Side-chain swaps in a minibinder against translation initiation factor 5A

The target is translation initiation factor 5A from Saccharolobus islandicus.

Target sequence: MSITYTTVGELKVGSYVVIDGEPCRVVEVTKAKTGKHGSAKANVVAIGVFSGAKKTLMAPVDQQVEVPIIEKHIGQIIADMGDKIQVMDLETYETFEIEKPTEDELASKIRPNAELEYWEIMGRRKIVRVK

Starting binder sequence: METALQRAARRLLEALDRVSDLSMDEIDAYVAAYSIVRKGAPYEEDVSEGALREWFEEVERRLERRQQ

This is the structural model for those sequences.
């Protein structure tokens, strides 16, 4: 199961939501009634977890939206392949290749045998921390 | 008129917009900075001008290395 559901009205800054098929993190929610008797609408601004793109969603607060399920994992770096690293999940022993992260805190710690935390979100992996 | 806190947050957002592969820490920074720019205050946790500058400097160093 890679997604669950909530309503637009339940979203808040820091929430995760699927927009255009991509997991995003909410950065702003603005709610407004359209009149004394109108239904409430929300304007949601979010940033794509993988793309870094800013996305927006405007919808009634009771509209259903998808929320990505975040699976948290511990892995170990087996090899440094230049632009990629090979990682083994320490629970399942599955191995995979992933693009080497370039943010300083992560990149400076990349070495064979280093342990890392990664998230799997809607079939994609993102390195969160290197030990 | 933009406060010093908002100016620091705006500079950070502008730098983050130039990063193509945001780390989760950088996404956290984006969330905080966006709220400050839009509302003048962080959404949940207090964020100091110093913290915004520290994030900005880290992002700028990352961007400068990619140009080299």
């Amino acid at each position: 199961m890679s997604i669950t559901y909530t309503t637009v009205g339940e979203l808040k800054v820091g929430s995760y939501v699927v927009i255009d098929g991509e997991p995003c993190r909410v950065v702003e929610v603005t709610k407004a009634k359209t009149g004394k008797h109108g239904s409430a609408k929300a304007n949601v601004v979010a940033i794509g977890v993988f793309s870094g793109a800013k996305k927006t969603l405007m919808a009634p607060v009771d509209q259903q939206v998808e929320v990505p399920i975040i699976e948290k994992h511990i892995g170990q770096i087996i090899a440094d392949m230049g632009d990629k690293i090979q990682v083994m999940d320490l629970e399942t022993y599955e191995t995979f290749e992933i693009e080497k992260p370039t943010e300083d805190e992560l990149a400076s710690k990349i070495r064979p045998n280093a342990e890392l935390e990664y998230w799997e979100i809607m079939g994609r992996r993102k390195i969160v921390r290197v030990k | 008129m933009e406060t010093a806190l908002q100016r620091a947050a705006r500079r950070l957002l502008e730098a983050l917009d130039r990063v193509s592969d945001l780390s989760m820490d950088e996404i956290d920074a984006y969330v905080a900075a966006y709220s400050i720019v839009r509302k003048g205050a962080p959404y949940e946790e207090d964020v100091s001008e110093g913290a915004l500058r520290e994030w900005f400097e880290e992002v700028e160093r990352r961007l400068e290395r990619r140009q080299q």

Every structure and binding effect described here is a computational prediction rather than a measurement.

1. S23P with D28E is predicted to weaken binding greatly, so the starting sequence remains the working design. There, binder S23 rests against target E103, and binder D28 forms a salt bridge with target R25. The candidate has no reliable placement. Proline may restrict the loop, or the longer glutamate may misalign the bridge.

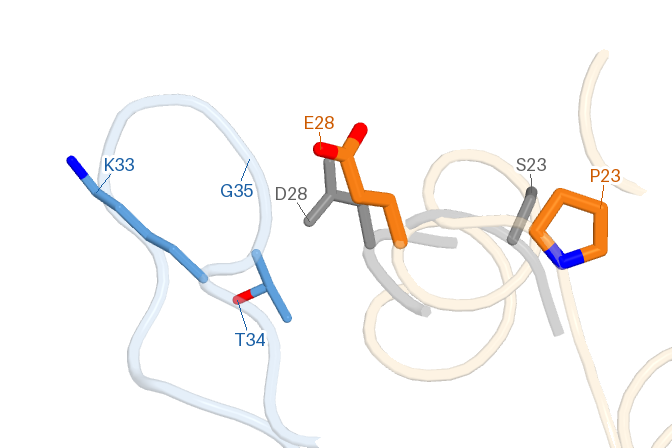
D28E and S23P near target K33, T34 and G35, with the old binder overlaid on the new pose, old side chains gray, new ones orange and target residues blue. The close-ups each come from a single predicted structure, whose polar contacts are dashed; the discussion ignores those that don't recur across predictions.

2. E26K with Y43F is far less likely to bind, by the model, and is dropped. Binder E26, in helix 2, lies near the like charge of target E103, while binder Y43 reaches from a loop to target V13. Lysine might have relieved the repulsion, and phenylalanine keeps the ring, so these contacts do not explain why no dependable pose emerges.

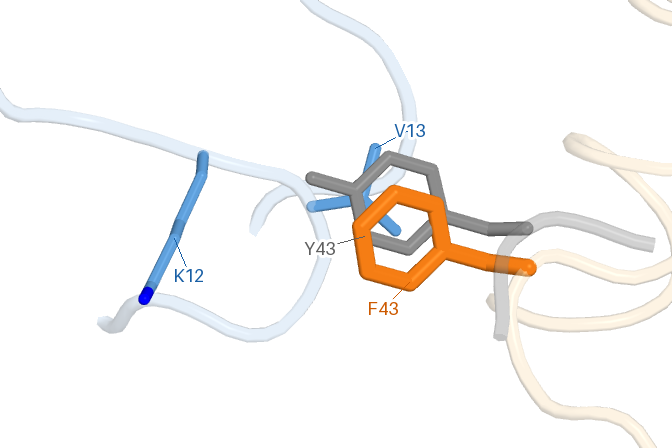
Y43F with target K12 and V13.

3. With S20Q and S23H, the modelled interaction gets much weaker, and neither swap is kept. In the binder's loop, S20 only grazes target F50 and S51, whereas S23 sits against target E103. Larger side chains may crowd this loop, although the new pose is too uncertain to show it.

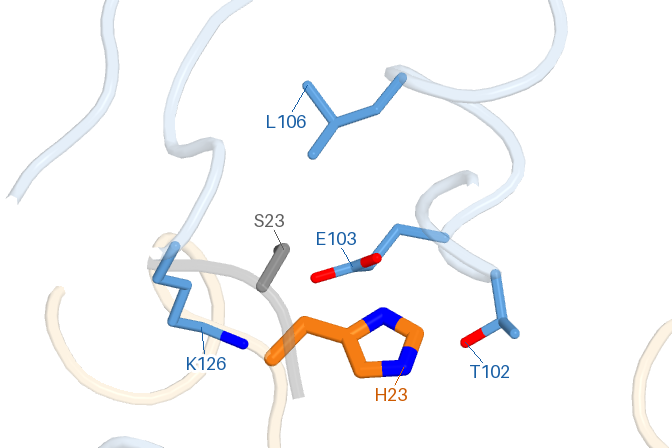
S23H with target T102, E103, L106 and K126.

4. S23Y with I27W is predicted to be strongly deleterious and is set aside. Binder I27, in helix 2, fits against target R25 and V49, and S23 against target E103. Bulky rings may overfill either site, but the candidate yields no trustworthy contacts to compare.

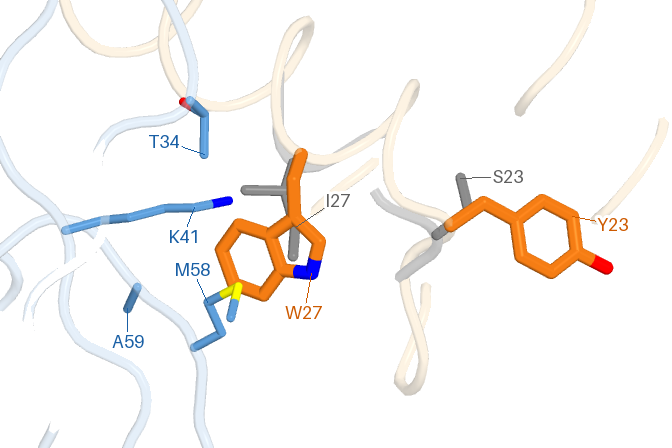
I27W and S23Y, overlaid in the new pose, with target T34, K41, M58 and A59.

5. Y43W is predicted to be neutral, leaving the working design unchanged. Tryptophan meets target V13 as tyrosine does. Elsewhere, binder V31 gains contact with target R25 and V27, while binder R62 stops leaning on target T102. Position 43 appears to accommodate a larger ring without profiting from it.

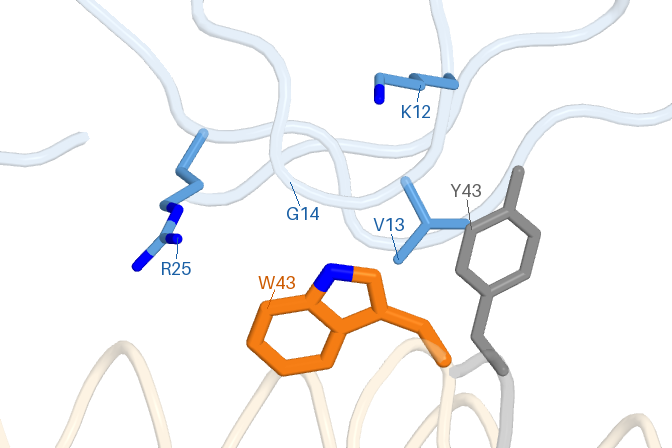
Y43W with target K12, V13, G14 and R25.

6. L22K is predicted to strengthen binding and enters the working design. Leucine at this loop position touches target I47, whereas lysine lies against target G52 and hydrogen-bonds to its backbone. Both keep a backbone hydrogen bond to target K126. Binder V31 also gains target V27, and binder E26 is no longer close to target E103. Lysine probably suits the site because it combines a long aliphatic stem with a polar tip.

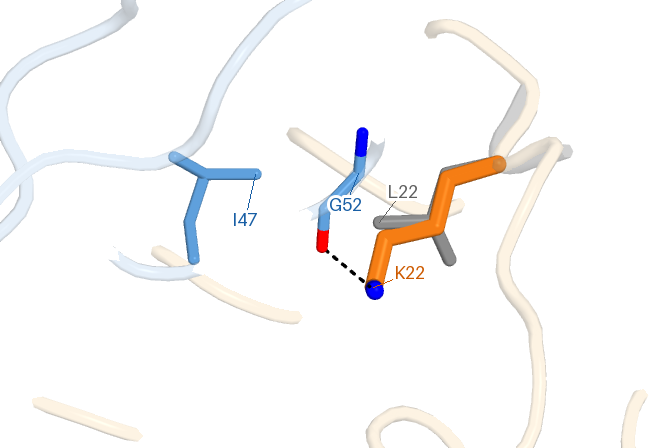
L22K with target I47 and G52.

7. The candidate carrying M24E and Y43F is predicted to bind far more weakly and is discarded. Binder M24, in helix 2, nestles against target W119, K126 and V128, and binder Y43 against target V13. After the swaps, no pose is credible. Putting a carboxylate in methionine's largely nonpolar site is a plausible cost, but Y43F also appears in candidate 2 and may contribute.

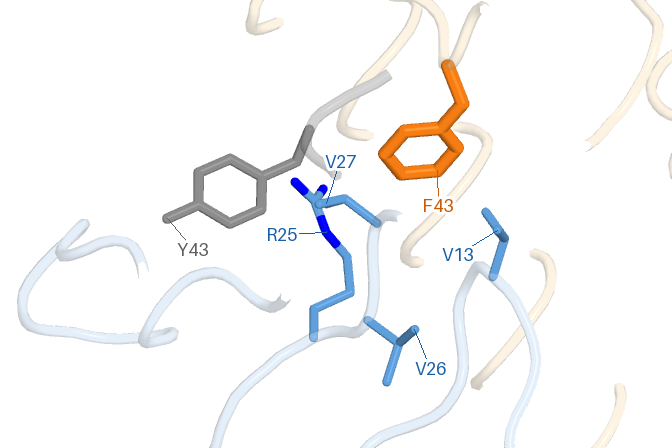
Y43F, overlaid in the new pose, with target V13, R25, V26 and V27.

8. Y30R is predicted to weaken binding sharply, so tyrosine stays. Binder Y30, in helix 2, covers target I47, while the arginine version cannot be placed with confidence. This lone swap suggests that the hydrophobic patch prefers a flat ring to a flexible cation, particularly with target K54 nearby.

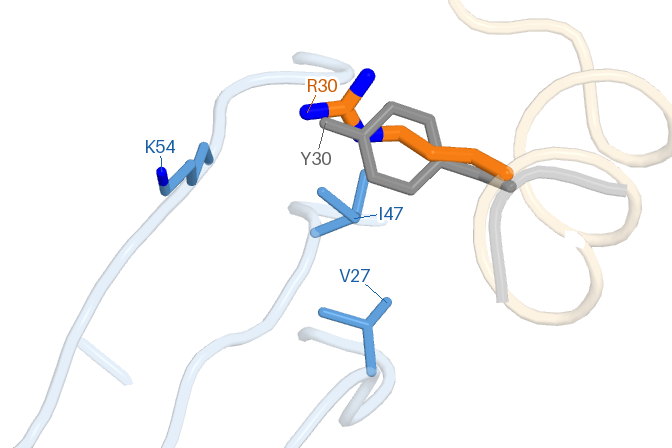
Y30R with target V27, I47 and K54.

9. G50E with Q67L makes the modelled interaction stronger, and both are carried forward. Neither helix 3 position touches the target consistently, before or after. Elsewhere, binder Y30 gains a hydrogen bond to target K54, and binder R62 trades contacts with target T102 and E103 for a salt bridge to target E105. Binder E26 replaces E58 as the like charge near target E103. Both new residues favor helices, so the benefit may come indirectly from a steadier helix 3.

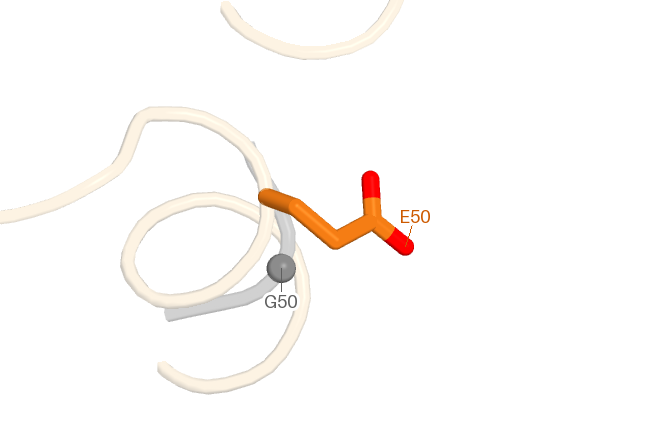
G50E, overlaid in the new pose, with no target residue close enough to draw.

10. K22Y with D28Q is less likely to bind, by the model, and is not adopted. Binder Y22 contacts target I47 and K54, with a hydrogen bond to K54 and a backbone one to target G52. Binder Q28, however, only brushes target R25 and W119, and the pose shifts. The lost salt bridge to target R25 may outweigh the new contacts, though the two swaps cannot be separated.

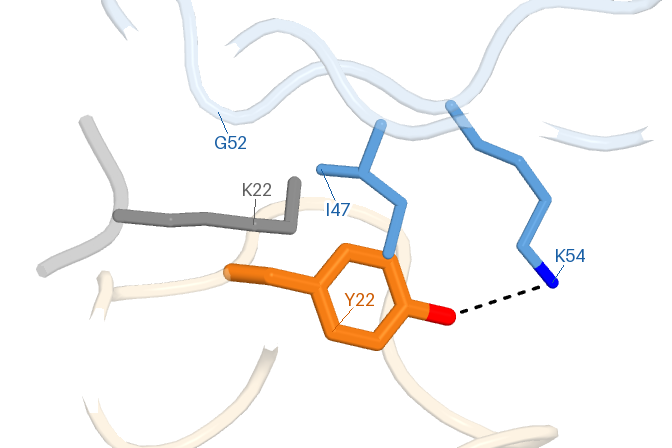
K22Y with target I47, G52 and K54.

11. F56A is predicted to be deleterious, and phenylalanine is retained. This helix 3 position makes no lasting contact with the target in either form. Even so, binder I27 loses target V49 and binder Y30 loses target V27 and its hydrogen bond to target K54, while other contacts form, such as binder Y34 with target V45. The ring may support the fold that presents helix 2.

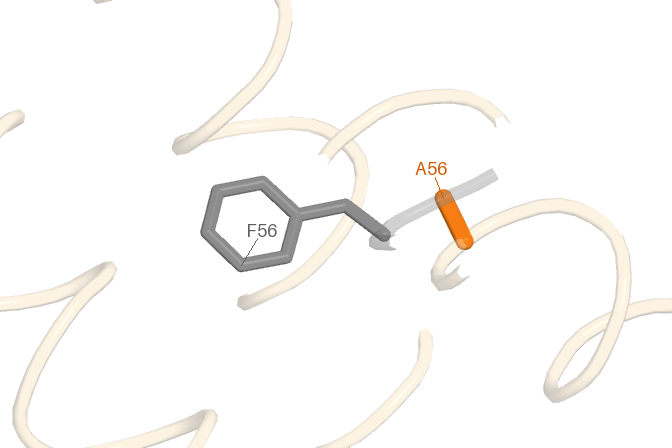
F56A, overlaid in the new pose, with no target residue in drawing range.

12. With D46G and S48D, the candidate is predicted to bind slightly more tightly and becomes the working design. Neither loop position engages the target before or after, so the contacts leave this small gain unexplained.

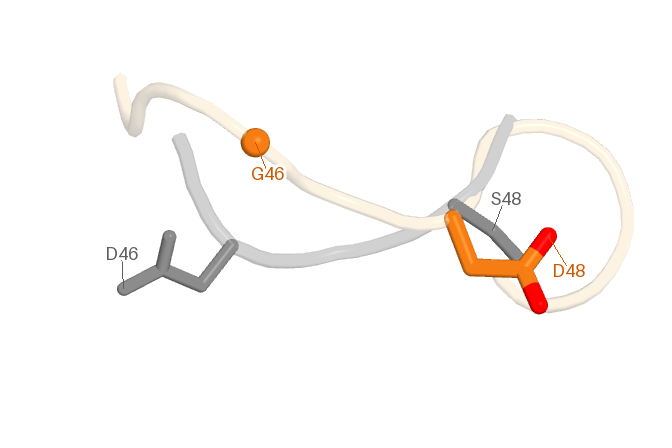
D46G and S48D, overlaid in the new pose, with no target residue near enough to show.

13. D21P with A41K is predicted to be beneficial, and both loop swaps are kept. Binder D21 has by now acquired a hydrogen bond to target T102, whereas proline settles against target G52. Position 41 stays off the interface. Binder K22 moves its hydrogen bond from target G52 to T102, binder S23 adds a backbone hydrogen bond to target E103, and binder D17 forms a salt bridge with target K54. Proline may hold the loop in a favorable shape, although A41K could share the credit.

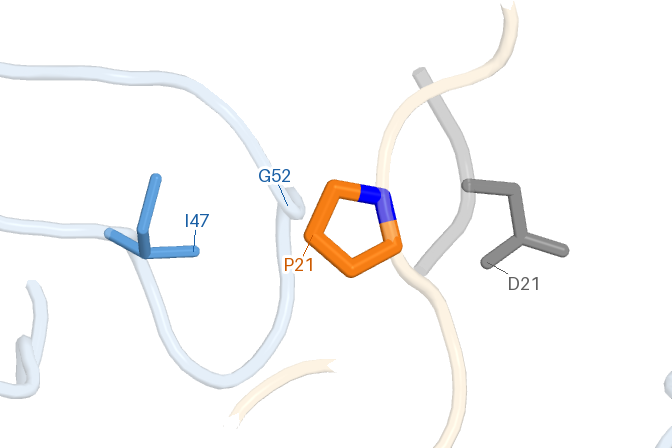
D21P, overlaid in the new pose, with target I47 and G52.

14. P21S with K22L is predicted to weaken binding greatly and is rejected. Serine gives up proline's contact with target G52. Leucine keeps the backbone bond to target K126, but its nonpolar side chain cannot replace lysine's hydrogen bond to target T102. The links from binder D17 to target K54 and from binder S23 to target E105 also vanish, suggesting that these contacts depend on one another.

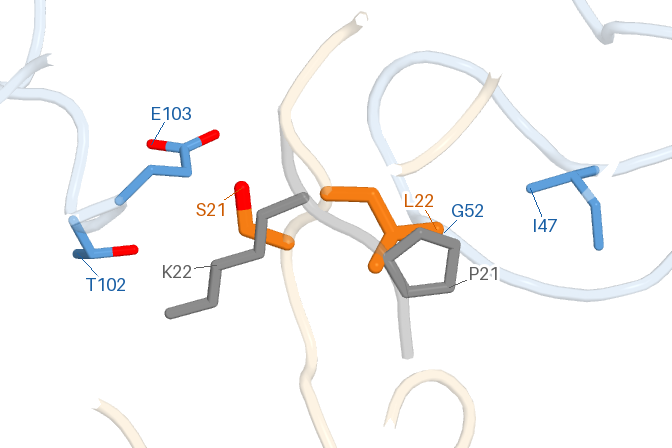
K22L and P21S with target I47, G52, T102 and E103.

15. S23N with R65N leaves the modelled interaction about the same, and the working design stands. Binder N23 hydrogen-bonds to target E103, where serine engages both E103 and E105. In helix 3, binder N65 offers target D104 a hydrogen bond in place of arginine's salt bridge. Compact polar groups appear adequate along this acidic stretch.

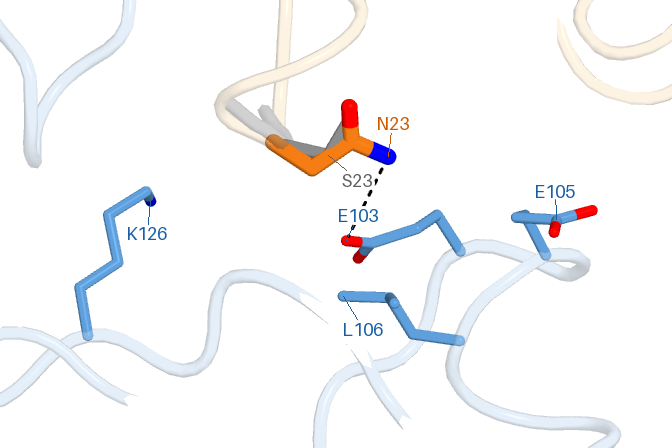
S23N with target E103, E105, L106 and K126.

16. T3S with K39N is predicted to be neutral and is not carried forward. Binder position 3 is off the interface either way, and asparagine loses only the glancing approach of binder K39, in helix 2, to target E28 and V29. The backbone bond from binder S23 to target E103 also disappears, at no evident cost.

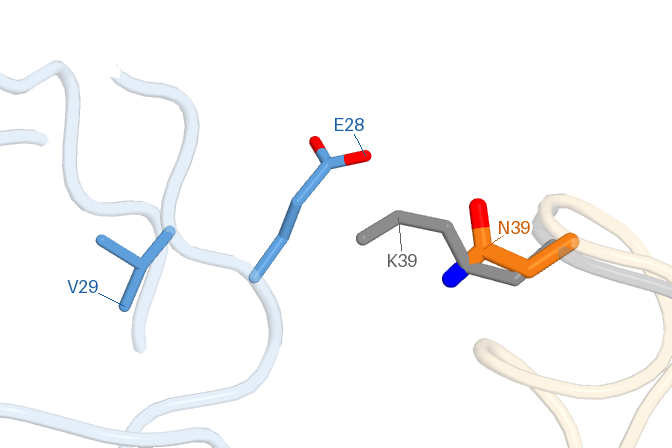
K39N with target E28 and V29.

17. The candidate with P21S and R65A is predicted to bind more weakly and is dropped. Serine merely skims target S51 instead of resting on target G52, and alanine cannot pair with target D104. Binder S20 and K22 pick up bonds to the backbone of target G52, but binder K22 and S23 lose hydrogen bonds to target T102, E103 and E105. Both candidates containing P21S fare worse, which points toward proline without isolating its effect.

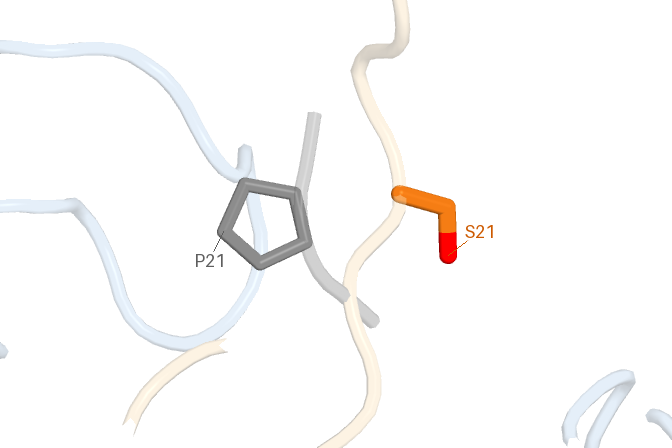
P21S, overlaid in the new pose, with no target residue close enough to draw.

The best design overall is candidate 13, which carries L22K, G50E, Q67L, D46G, S48D, D21P and A41K. It is predicted to bind far more tightly than the starting design, and its interface is modelled with confidence.

Final binder sequence: METALQRAARRLLEALDRVSPKSMDEIDAYVAAYSIVRKGKPYEEGVDEEALREWFEEVERRLERRLQ

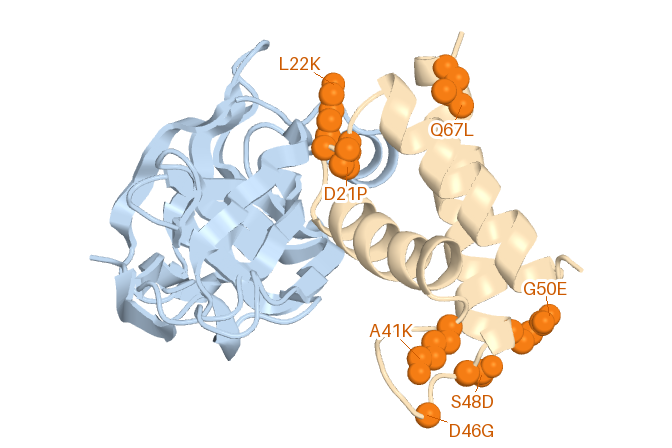
The whole final complex, with the target pale blue, the binder pale orange and side chains that differ from the start as orange spheres.

The predictions favor a binder that lays a nonpolar face of helix 2 across the target's strands. Binder M24 meets target W119, K126 and V128, and binder I27 meets target R25, I47 and V49. The rings of binder Y30 and Y34 cover target V27 and hydrogen-bond to target K54 and E28, respectively. Around this core, the acidic binder residues D17 and D28 pair with target K54 and R25, and the basic R62 and R65 pair with target E105 and D104. Tyrosine or tryptophan at binder position 43 serves against target V13.

In the binder loop before helix 2, the predictions favor proline at 21, lysine at 22 and a small polar residue at 23, with lysine the only one supported by a lone swap. They also favor the helix-forming pair E50 and L67, away from the interface. They argue most directly against arginine at 30 and alanine at 56. Less certainly, because the evidence comes from paired swaps, they discourage proline or aromatic rings at 23, a negative charge at 24, tryptophan at 27 and replacing the aspartate at 28.